How can an antibody grip a site where a methionine, tyrosines and bare glycine backbone lie among acidic side chains and an arginine? Nonpolar surface favors burial, while polar groups need partners to make up for the water they lose. Here the site spans helices and loops of a bacterial GNAT family N-acetyltransferase, and the binder is an antibody Fv.

Target sequence: HHIIVNEIDEKIISSCVCVIIPNLTRNARSYAFIENVVTHADYRGMGYASECLNFAGEIAKKENCYKMMLLTGSKDESTLNFYKNAGYNCADKTAFIQWIK

Starting design: VH: QVQLKESGPGILQPSQTLSLTCSFSGFSDPKEFGVISWIRQPSGKGLEWLAHILSPGSQFYNPSLKSRLKISKDTSNNQVFLKITSVDTADTATYYCVQLPEDYWGQGTSVTVSS VL: DIVLTQSPGSLAVSLGQRATISCRASESLSDDGYNYVHWYQQKPGQPPKLLIYRASKRASGIPDRFSGSGSRTDFTLTINPVEADDVATYYCQQRLNLPLTFGAGTKLEIK

The predicted pose of the binder on its target:
Amino acid sequence: HHIIVNEIDEKIISSCVCVIIPNLTRNARSYAFIENVVTHADYRGMGYASECLNFAGEIAKKENCYKMMLLTGSKDESTLNFYKNAGYNCADKTAFIQWIK
Amino acid sequence: QVQLKESGPGILQPSQTLSLTCSFSGFSDPKEFGVISWIRQPSGKGLEWLAHILSPGSQFYNPSLKSRLKISKDTSNNQVFLKITSVDTADTATYYCVQLPEDYWGQGTSVTVSS
Amino acid sequence: DIVLTQSPGSLAVSLGQRATISCRASESLSDDGYNYVHWYQQKPGQPPKLLIYRASKRASGIPDRFSGSGSRTDFTLTINPVEADDVATYYCQQRLNLPLTFGAGTKLEIK
């Protein structure tokens, strides 16, 4: 797990988590999963979330990952556009979720 | 008290490069200014965001002008710079530097691109 | 880009009355329980001055007669009662996503 933060005056203002998942099948290349993209409300609209994602991309490259992926519970067009503008597509895979009690 | 002051050429001709400087002061730590942003306003018209730079150095640009803009900083001298290449009369405006999120604005500097 | 449409373009209000200015966004500006719209006041020859942040919170030093409300795509700035010092142009701005965008402005006059 890699916890990526932007900090101002010792206050965390944005963060994300980059999980490197080993893939021990024929290709042996890992992939990255991005979790918990959060930006402090006072710092929204300034690019901090994009910076966290870009840093996660550098980690994934150093770890020889062949893809990065994430899931969002948001259906809002603005959130989807944010991730699309960050280079993530939502057409190549289908996600299924099962909640466990 | 945080203060920002813009400076620029006043008048320039089409095809020249507009160079703007934002001088800032009053931060307890000048290396942690947060965000310095450039916003412009043609006379009698609305506001247009151009670019901003985060304290660590990350740069973000309005896509409508992306290839013409370059933002940079010199924190040892408490300055942020904006360059706009290949100006034309549509670039005539008052240019503001703005510190975010605290929302401190400079007084603006007037730029006229005359033919 | 998120487009902000302000209405009316201008209005004239008697002293002591209520002024209402609308800002409609092309996409929802709501996320995580917050609404990412700001309101600015600008007088001739001056930079914009922040009045309201995140739709409903007054900036420091802003009197109670300025208030903001709304959610998702529809937001309102209310000035009540209007005073002579309120003659200005008012802008909404979204802070949800880059590029940052502004409404075209609403000019308030005293009739």
């Amino acid at each position: 797990h890699h916890i990526i933060v932007n900090e101002i005056d010792e206050k965390i203002i944005s963060s994300c988590v980059c999980v490197i998942i080993p893939n021990l099948t024929r290709n042996a290349r890992s992939y990255a999963f991005i979790e918990n993209v959060v930006t402090h409300a006072d710092y929204r609209g300034m690019g901090y979330a994009s910076e966290c994602l870009n840093f996660a991309g550098e980690i994934a490259k150093k770890e020889n990952c062949y893809k990065m992926m994430l899931l969002t519970g948001s259906k809002d067009e603005s959130t989807l556009n944010f991730y699309k503008n960050a280079g993530y597509n939502c057409a190549d895979k289908t996600a299924f979720i099962q909640w466990i009690k | 008290q945080v203060q920002l002051k813009e400076s620029g050429p006043g008048i320039l001709q089409p095809s020249q490069t507009l160079s703007l400087t934002c001088s800032f002061s009053g931060f307890s730590d000048p290396k942690e200014f947060g965000v310095i942003s450039w916003i412009r306003q043609p006379s009698g018209k609305g506001l247009e965001w151009l670019a901003h730079i985060l304290s660590p150095g990350s740069q973000f640009y309005n896509p409508s002008l992306k290839s013409r803009l370059k933002i940079s900083k010199d924190t040892s001298n408490n300055q942020v710079f904006l360059k706009i290449t290949s100006v034309d009369t549509a670039d005539t405006a008052t240019y503001y530097c703005v510190q975010l999120p605290e929302d401190y604005w400079g007084q603006g500097t007037s730029v006229t691109v005359s033919s | 880009d998120i487009v902000l449409t302000q209405s009316p373009g201008s209005l004239a209000v008697s002293l002591g009355q209520r002024a209402t200015i609308s800002c409609r966004a092309s996409e929802s500006l709501s996320d995580d329980g917050y609404n990412y719209v700001h309101w600015y006041q600008q007088k001739p020859g001056q930079p914009p001055k922040l009045l309201i942040y995140r739709a409903s919170k007054r900036a420091s030093g802003i009197p109670d007669r300025f208030s903001g409300s709304g959610s998702r795509t529809d937001f309102t700035l209310t000035i009540n009662p209007v005073e002579a010092d309120d003659v200005a142009t008012y802008y909404c701005q979204q802070r949800l996503n880059l590029p940052l965008t502004f409404g075209a402005g609403t000019k308030l006059e005293i009739k």

Binder residues are marked HC (heavy chain) or LC (light chain) and numbered sequentially along each chain; unmarked residues belong to the target. All structures and outcomes are computed rather than measured, with each effect inferred by comparing predicted interfaces.

## Variant 1

Is HC V35T/LC L96K predicted to be deleterious to binding?

Result: No; it is advantageous, and both replacements carry forward. In CDR-H1, threonine keeps valine's packing against M46 and adds a hydrogen bond to Y48. In CDR-L3, lysine preserves the backbone hydrogen bond to R44 and trades leucine's contact with S78 for a salt bridge to D76. Each gives a polar target group a partner, so either could account for the gain.

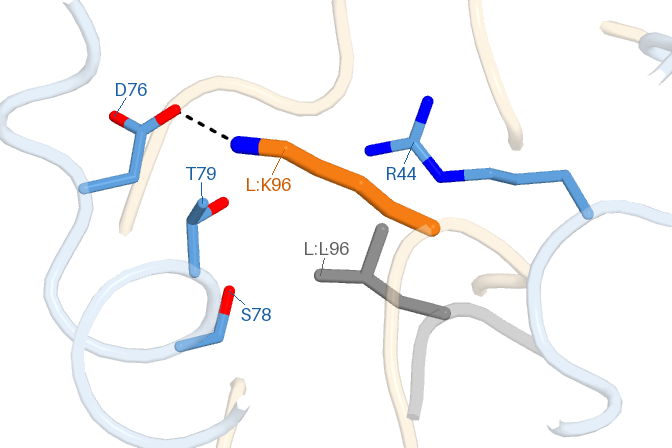
LC L96K beside target R44, D76, S78 and T79, with the old side chain gray, the new one orange and target residues blue. Here and below, any dashes link polar atoms that lie close in one sampled model; the discussion ignores those that don't recur across predictions.

## Variant 2

Say we engineer HC E32L/LC K96L into the best design so far. Gain, loss, or no real change in predicted binding?

Result: Loss. Leucine at LC 96 returns to S78, giving up the bonds to D76 and R44. In CDR-H1, HC L32 removes a like-charge pairing with D9 but also a hydrogen bond to its backbone. The lost polar bonds probably outweigh any relief from repulsion.

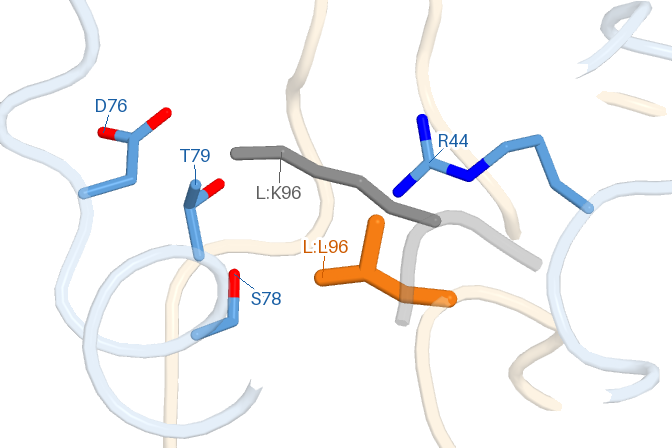
LC K96L with target R44, D76, S78 and T79.

## Variant 3

Does LC K96R/N97D reduce the binder's modelled affinity?

Result: Yes, it reduces it. Arginine keeps the positive charge but reproduces neither lysine's salt bridge to D76 nor its backbone bond to R44. Next door, LC N97 hydrogen-bonds to S78 and T79, whereas aspartate only grazes S78. Aspartate lacks the amide's hydrogen-bond donor and brings negative charge to an acidic neighborhood, so both seemingly mild replacements may contribute.

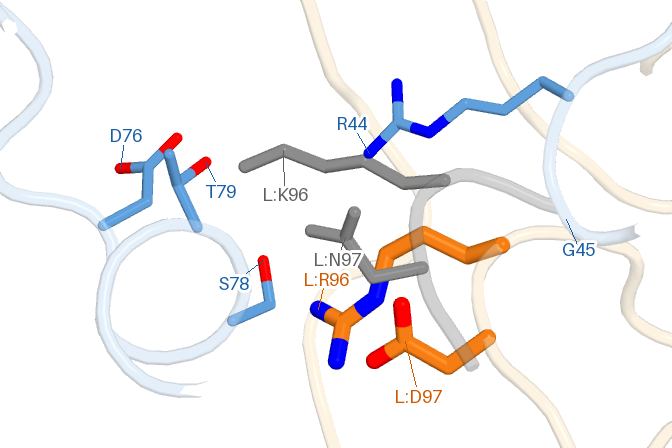
LC K96R/N97D with target R44, G45, D76, S78 and T79.

## Variant 4

Would HC P56S/LC L98S be expected to help or hurt the interaction?

Result: Help, and this becomes the best design so far. In CDR-H2, proline merely rests against E51, while serine offers that carboxylate a hydrogen bond. In CDR-L3, LC S98 gives up most of leucine's contact with G45, and HC H52 switches its hydrogen bond from the backbone of M46 to that of G45. The bond to E51 is a plausible source of the gain, though it is not tested alone.

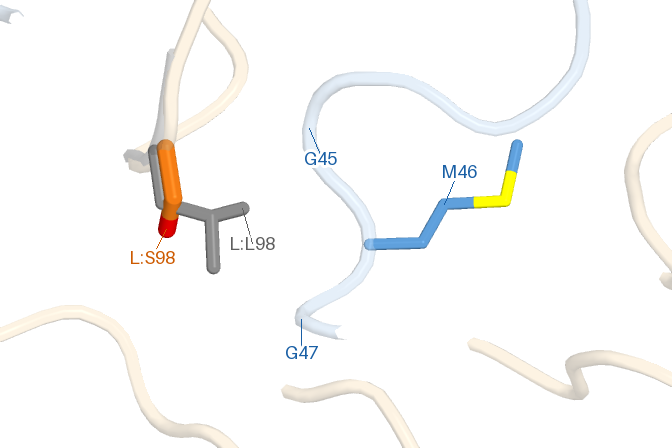
LC L98S with target G45, M46 and G47.

## Variant 5

Is predicted binding diminished in the HC F60S/LC D32E variant?

Result: Yes, greatly diminished. The HC F60 ring in CDR-H2 covers G47 and S50, which serine scarcely reaches. Glycine leaves backbone exposed, a natural resting place for a flat ring. Hydrogen bonds from HC G34 and HC T35 to Y48, and from HC S58 to E51, also disappear. LC D32 only brushes R44 and glutamate finds no lasting partner, making the missing ring the likelier cause.

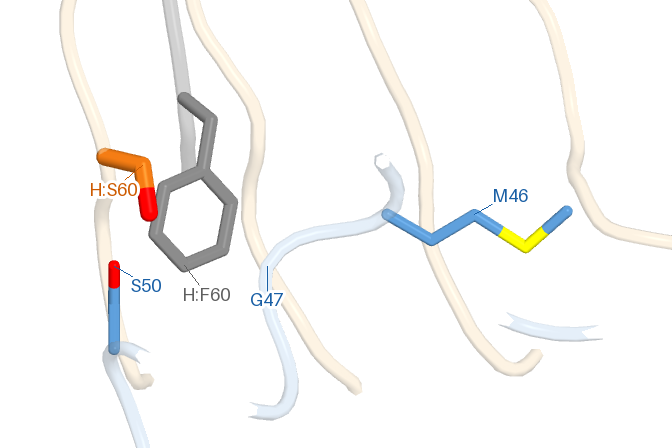
HC F60S with target M46, G47 and S50.

## Variant 6

Is the HC S56P/HC L100M/LC S98L variant expected to bind worse?

Result: Yes, far worse. It undoes variant 4, forfeiting the serine hydrogen bond to E51, although LC L98 now lies against G45 and M46. In CDR-H3, methionine at HC 100 contacts M46 just as leucine does. Its flexibility might carry an added cost, but the contacts do not show one.

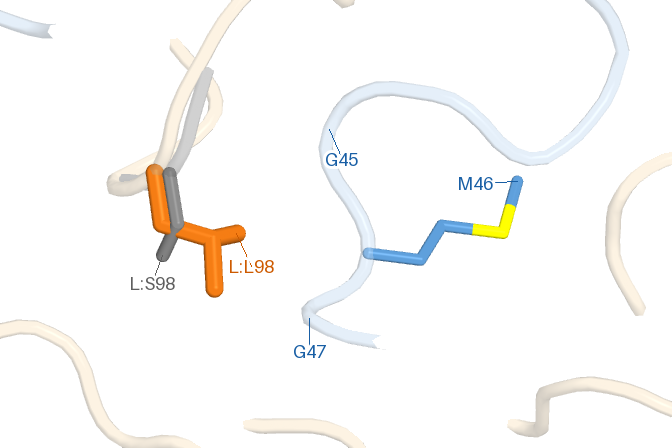
LC S98L with target G45, M46 and G47.

## Variant 7

Is LC D31W/L100I deleterious to computed binding?

Result: Yes, deleterious. LC D31 in CDR-L1 forms a salt bridge with R44; tryptophan cannot, and settles against S74 instead. In CDR-L3, isoleucine branches closer to the backbone than leucine and largely loses touch with G45. Lost charge pairing and looser packing are both plausible causes.

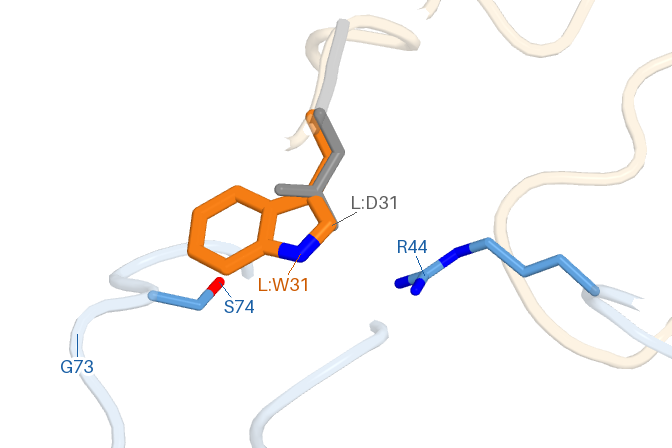
LC D31W with target R44, G73 and S74.

## Variant 8

Suppose we introduce HC S56H/L100D. Is the prediction a gain, a loss, or no real change?

Result: A large loss. Histidine retains serine's hydrogen bond to E51 and adds packing there. Aspartate at HC 100 still meets M46, but it places a charge where leucine offers hydrocarbon. Stripping water from a carboxylate beside a nonpolar side chain is costly, which makes aspartate the stronger suspect.

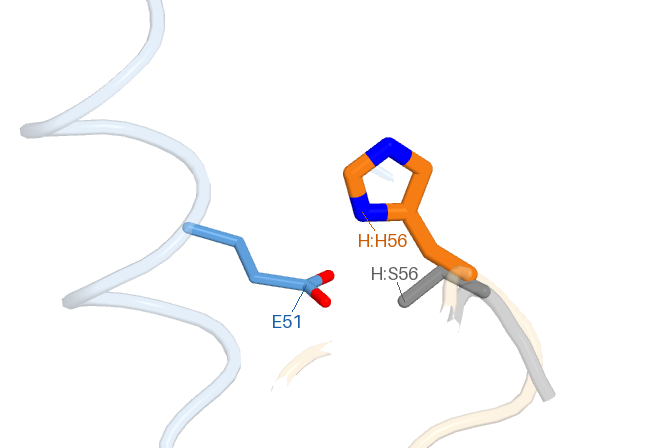
HC S56H with target E51.

## Variant 9

Does HC L54M/LC E27R/LC Y34D lower the predicted affinity?

Result: Yes, it lowers it sharply. In CDR-L1, LC E27 sits near the like-charged D76, yet it hydrogen-bonds to the S78 side chain and the backbone of E77 and S78. Arginine removes the charge conflict and loses those bonds. LC D34 surrenders most of tyrosine's packing on A41, while HC M54 in CDR-H2 keeps leucine's contacts with Y48 and E51 and adds G47. The contacts therefore point toward the light-chain replacements.

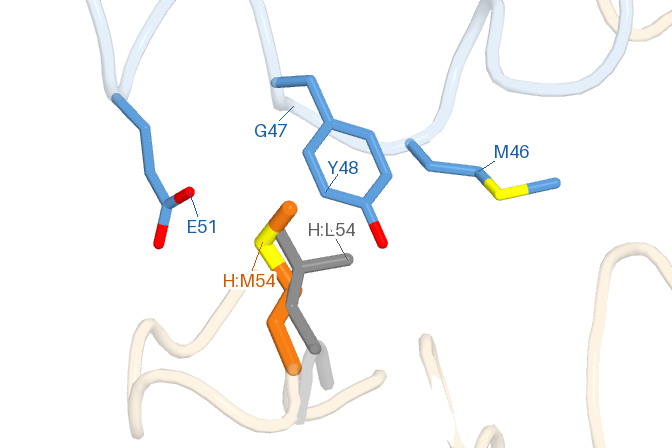
HC L54M with target M46, G47, Y48 and E51.

## Variant 10

Would HC L54I/LC Y34V help or hurt the modelled interaction?

Result: Hurt. Isoleucine at HC 54 meets Y48 and E51 as leucine does. Valine at LC 34 hardly reaches A41, and LC R54 loses its contact with that residue too. As in variant 9, a short side chain seems a poor substitute for the ring that covers this small alanine.

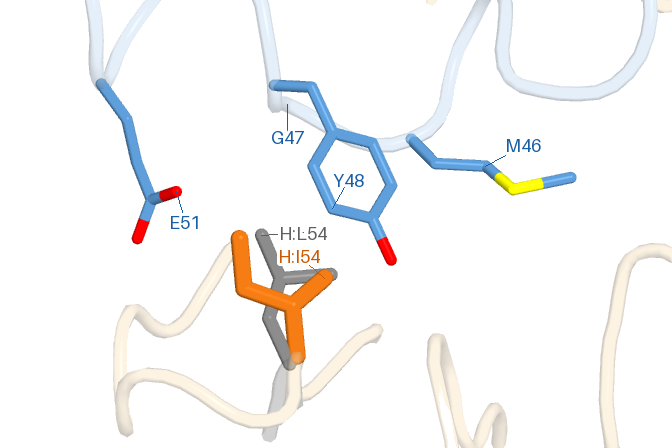
HC L54I with target M46, G47, Y48 and E51.

## Variant 11

Is the HC S56P/LC K96L variant predicted to bind worse?

Result: Yes, much worse. Proline touches E51 but cannot donate serine's hydrogen bond. Leucine loses lysine's salt bridge to D76 and its backbone bond to R44, leaving only glancing contacts. The outcome fits the idea that these target acids favor polar partners over hydrocarbon.

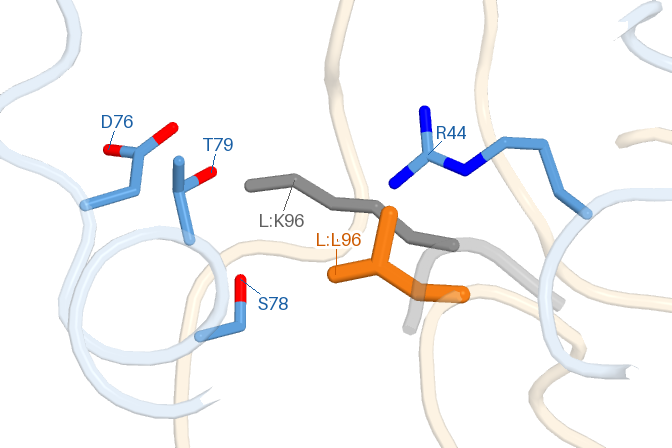
LC K96L with target R44, D76, S78 and T79.

## Variant 12

Is LC Y53R/R54L/S98R expected to be deleterious to binding?

Result: No; it is advantageous, and all three replacements carry forward. The framework tyrosine at LC 53 has no stable target contact, but arginine there forms a salt bridge with D42. It takes over that role from LC 54 in CDR-L2, where leucine maintains the packing on A41. LC R98 reaches farther than serine, lying against G45 and hydrogen-bonding to S50. The gain may come from these new contacts, from dividing charge pairing and packing between neighbors, or from both.

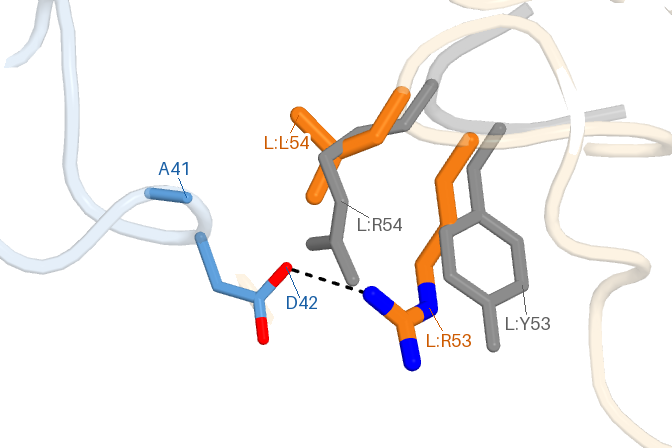
LC Y53R/R54L with target A41 and D42.

## Variant 13

Say we build LC R95Y/L100K into the best design so far. Gain, loss, or no real change in computed binding?

Result: A large loss. LC R95 in CDR-L3 only skims R44, G45 and M46, and tyrosine actually adds packing on R44. Lysine at LC 100 abandons leucine's contact with G45 and brings a charge near M46. HC H52 also loses its bond to the G45 backbone, and HC F60 its contact with S50, suggesting a disturbed fit around this target loop.

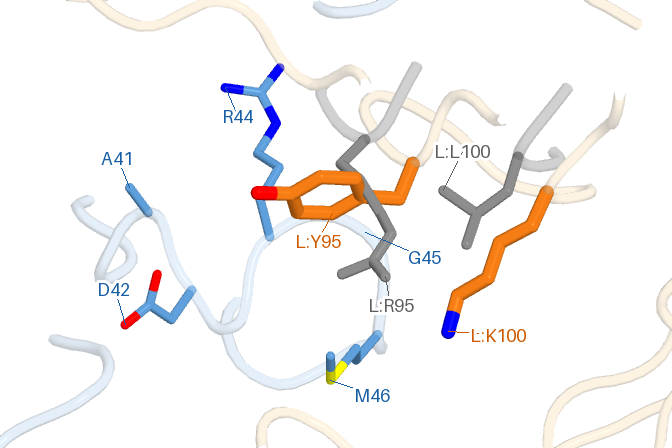
LC R95Y/L100K with target A41, D42, R44, G45 and M46.

## Variant 14

Does LC K96L/R98G reduce the expected affinity?

Result: Yes, it reduces it. This time LC L96 keeps the backbone bond to R44, but the salt bridge to D76 is gone again. Glycine at LC 98 loses arginine's hydrogen bond to S50 and most of its contact with G45. The backbone bond apparently cannot make up for these side-chain interactions.

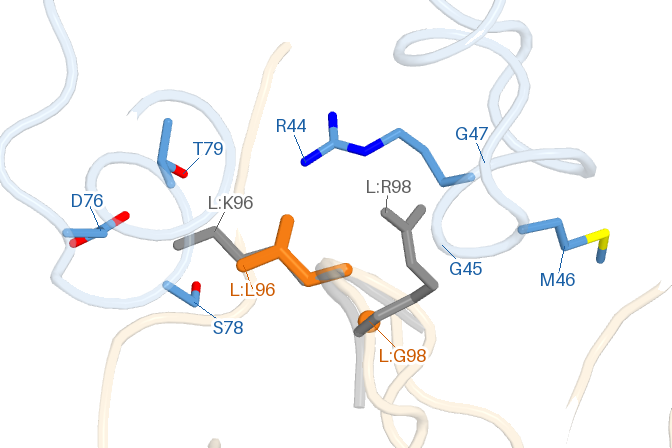
LC K96L/R98G with target residues including R44, G45, D76 and S78.

## Variant 15

Would LC D31E/N97V help or hurt predicted binding?

Result: Hurt. Glutamate at LC 31 preserves the salt bridge to R44, but its extra length carries negative charge close to D76. Valine at LC 97 still rests on S78, without asparagine's hydrogen bonds to S78 and T79. Repulsion, lost hydrogen bonding or both could be responsible.

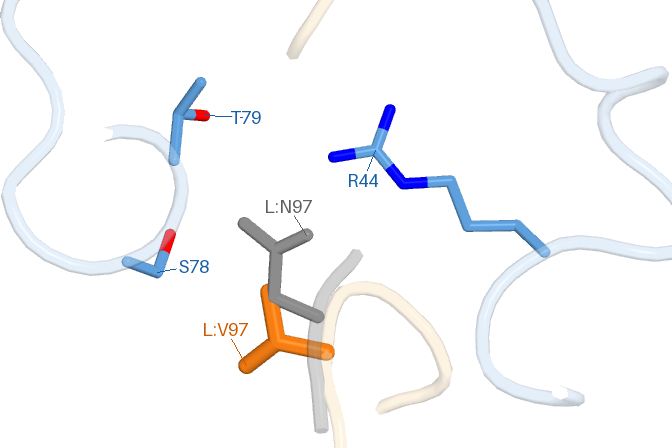
LC N97V with target R44, S78 and T79.

## Variant 16

Is modelled binding diminished in the HC L54N/HC P101E/LC Y36A variant?

Result: Yes, severely. Before replacement, HC L54 contacts M46, Y48 and E51; HC P101 in CDR-H3 lies against D42 and Y43; and LC Y36 in CDR-L1 covers A41 and R44. The variant cannot be placed reliably on the target, so its new contacts are unknown. Removing so much nonpolar surface while adding an acid near D42 is a plausible explanation.

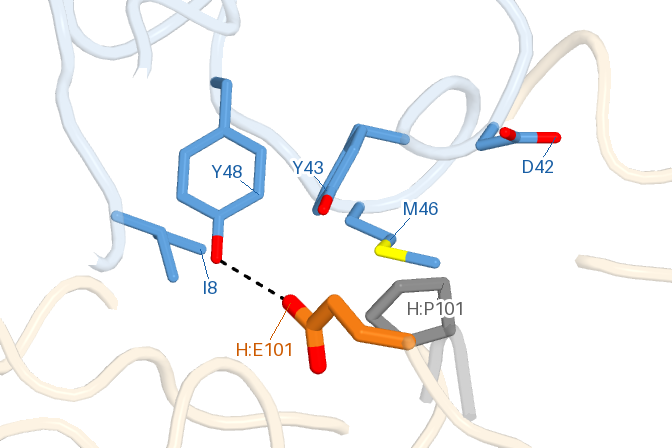
HC P101E with target I8, D42, Y43, M46 and Y48.

## Variant 17

Is the LC R95Y/R98A variant predicted to bind the target worse?

Result: Yes, far worse. Alanine loses arginine's contacts with G45 and S50. Tyrosine at LC 95 again presses against R44, while HC G34 loses its bond to Y48, HC L54 its contact with M46, and HC P101 its contact with D42. Both variants carrying LC Y95 fare very poorly, hinting that the ring shifts the fit, although neither isolates it.

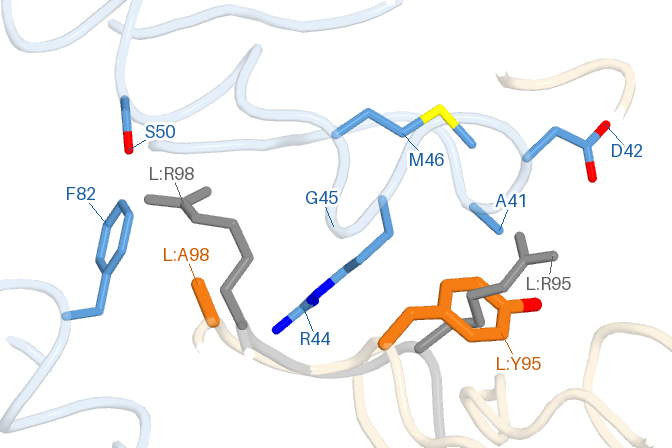
LC R95Y/R98A with target residues including R44, G45, M46 and S50.

## The overall best design

Variant 12 is the overall best. It combines HC V35T/P56S with LC Y53R/R54L/L96K/L98R, and it is predicted to bind far better than the starting design, with a confidently modelled interface.

Final design: VH: QVQLKESGPGILQPSQTLSLTCSFSGFSDPKEFGTISWIRQPSGKGLEWLAHILSSGSQFYNPSLKSRLKISKDTSNNQVFLKITSVDTADTATYYCVQLPEDYWGQGTSVTVSS VL: DIVLTQSPGSLAVSLGQRATISCRASESLSDDGYNYVHWYQQKPGQPPKLLIRLASKRASGIPDRFSGSGSRTDFTLTINPVEADDVATYYCQQRKNRPLTFGAGTKLEIK

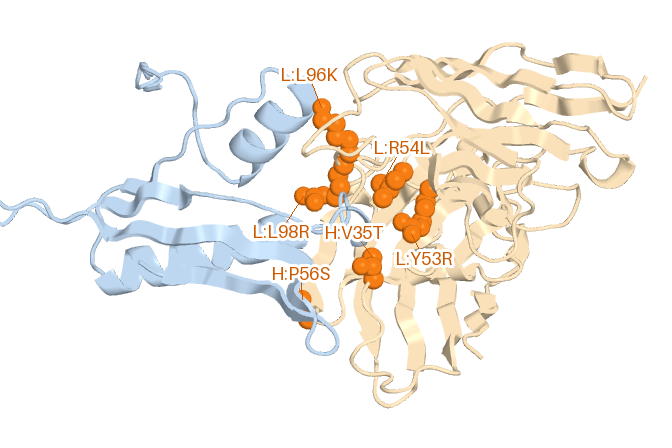
The final complex, with the target pale blue, the binder pale orange and side chains that differ from the start shown as orange spheres.

## What this target wants

Because the replacements come in groups, preferences at single positions remain inferences. At the center of the site, the predictions favor nonpolar packing: leucines at HC 54 and HC 100 against M46, HC F60 over G47, HC P101 against Y43, and LC L100 against G45. LC Y34, LC Y36 and LC L54 cover A41.

Around this core, they favor charges with suitable reach: LC R53 for D42, LC D31 for R44 and LC K96 for D76. They also favor hydrogen-bonding side chains, with HC T35 for Y48, HC H52 for the G45 backbone, HC S56 and HC S58 for E51, LC R98 for S50, and LC E27 and LC N97 around S78.

The predictions argue against shrinking the contacting aromatic rings, placing charge beside M46, swapping polar partners for hydrocarbon, and putting tyrosine at LC 95. Even replacements that conserve charge call for caution, since a longer side chain can miss its partner or approach a like charge.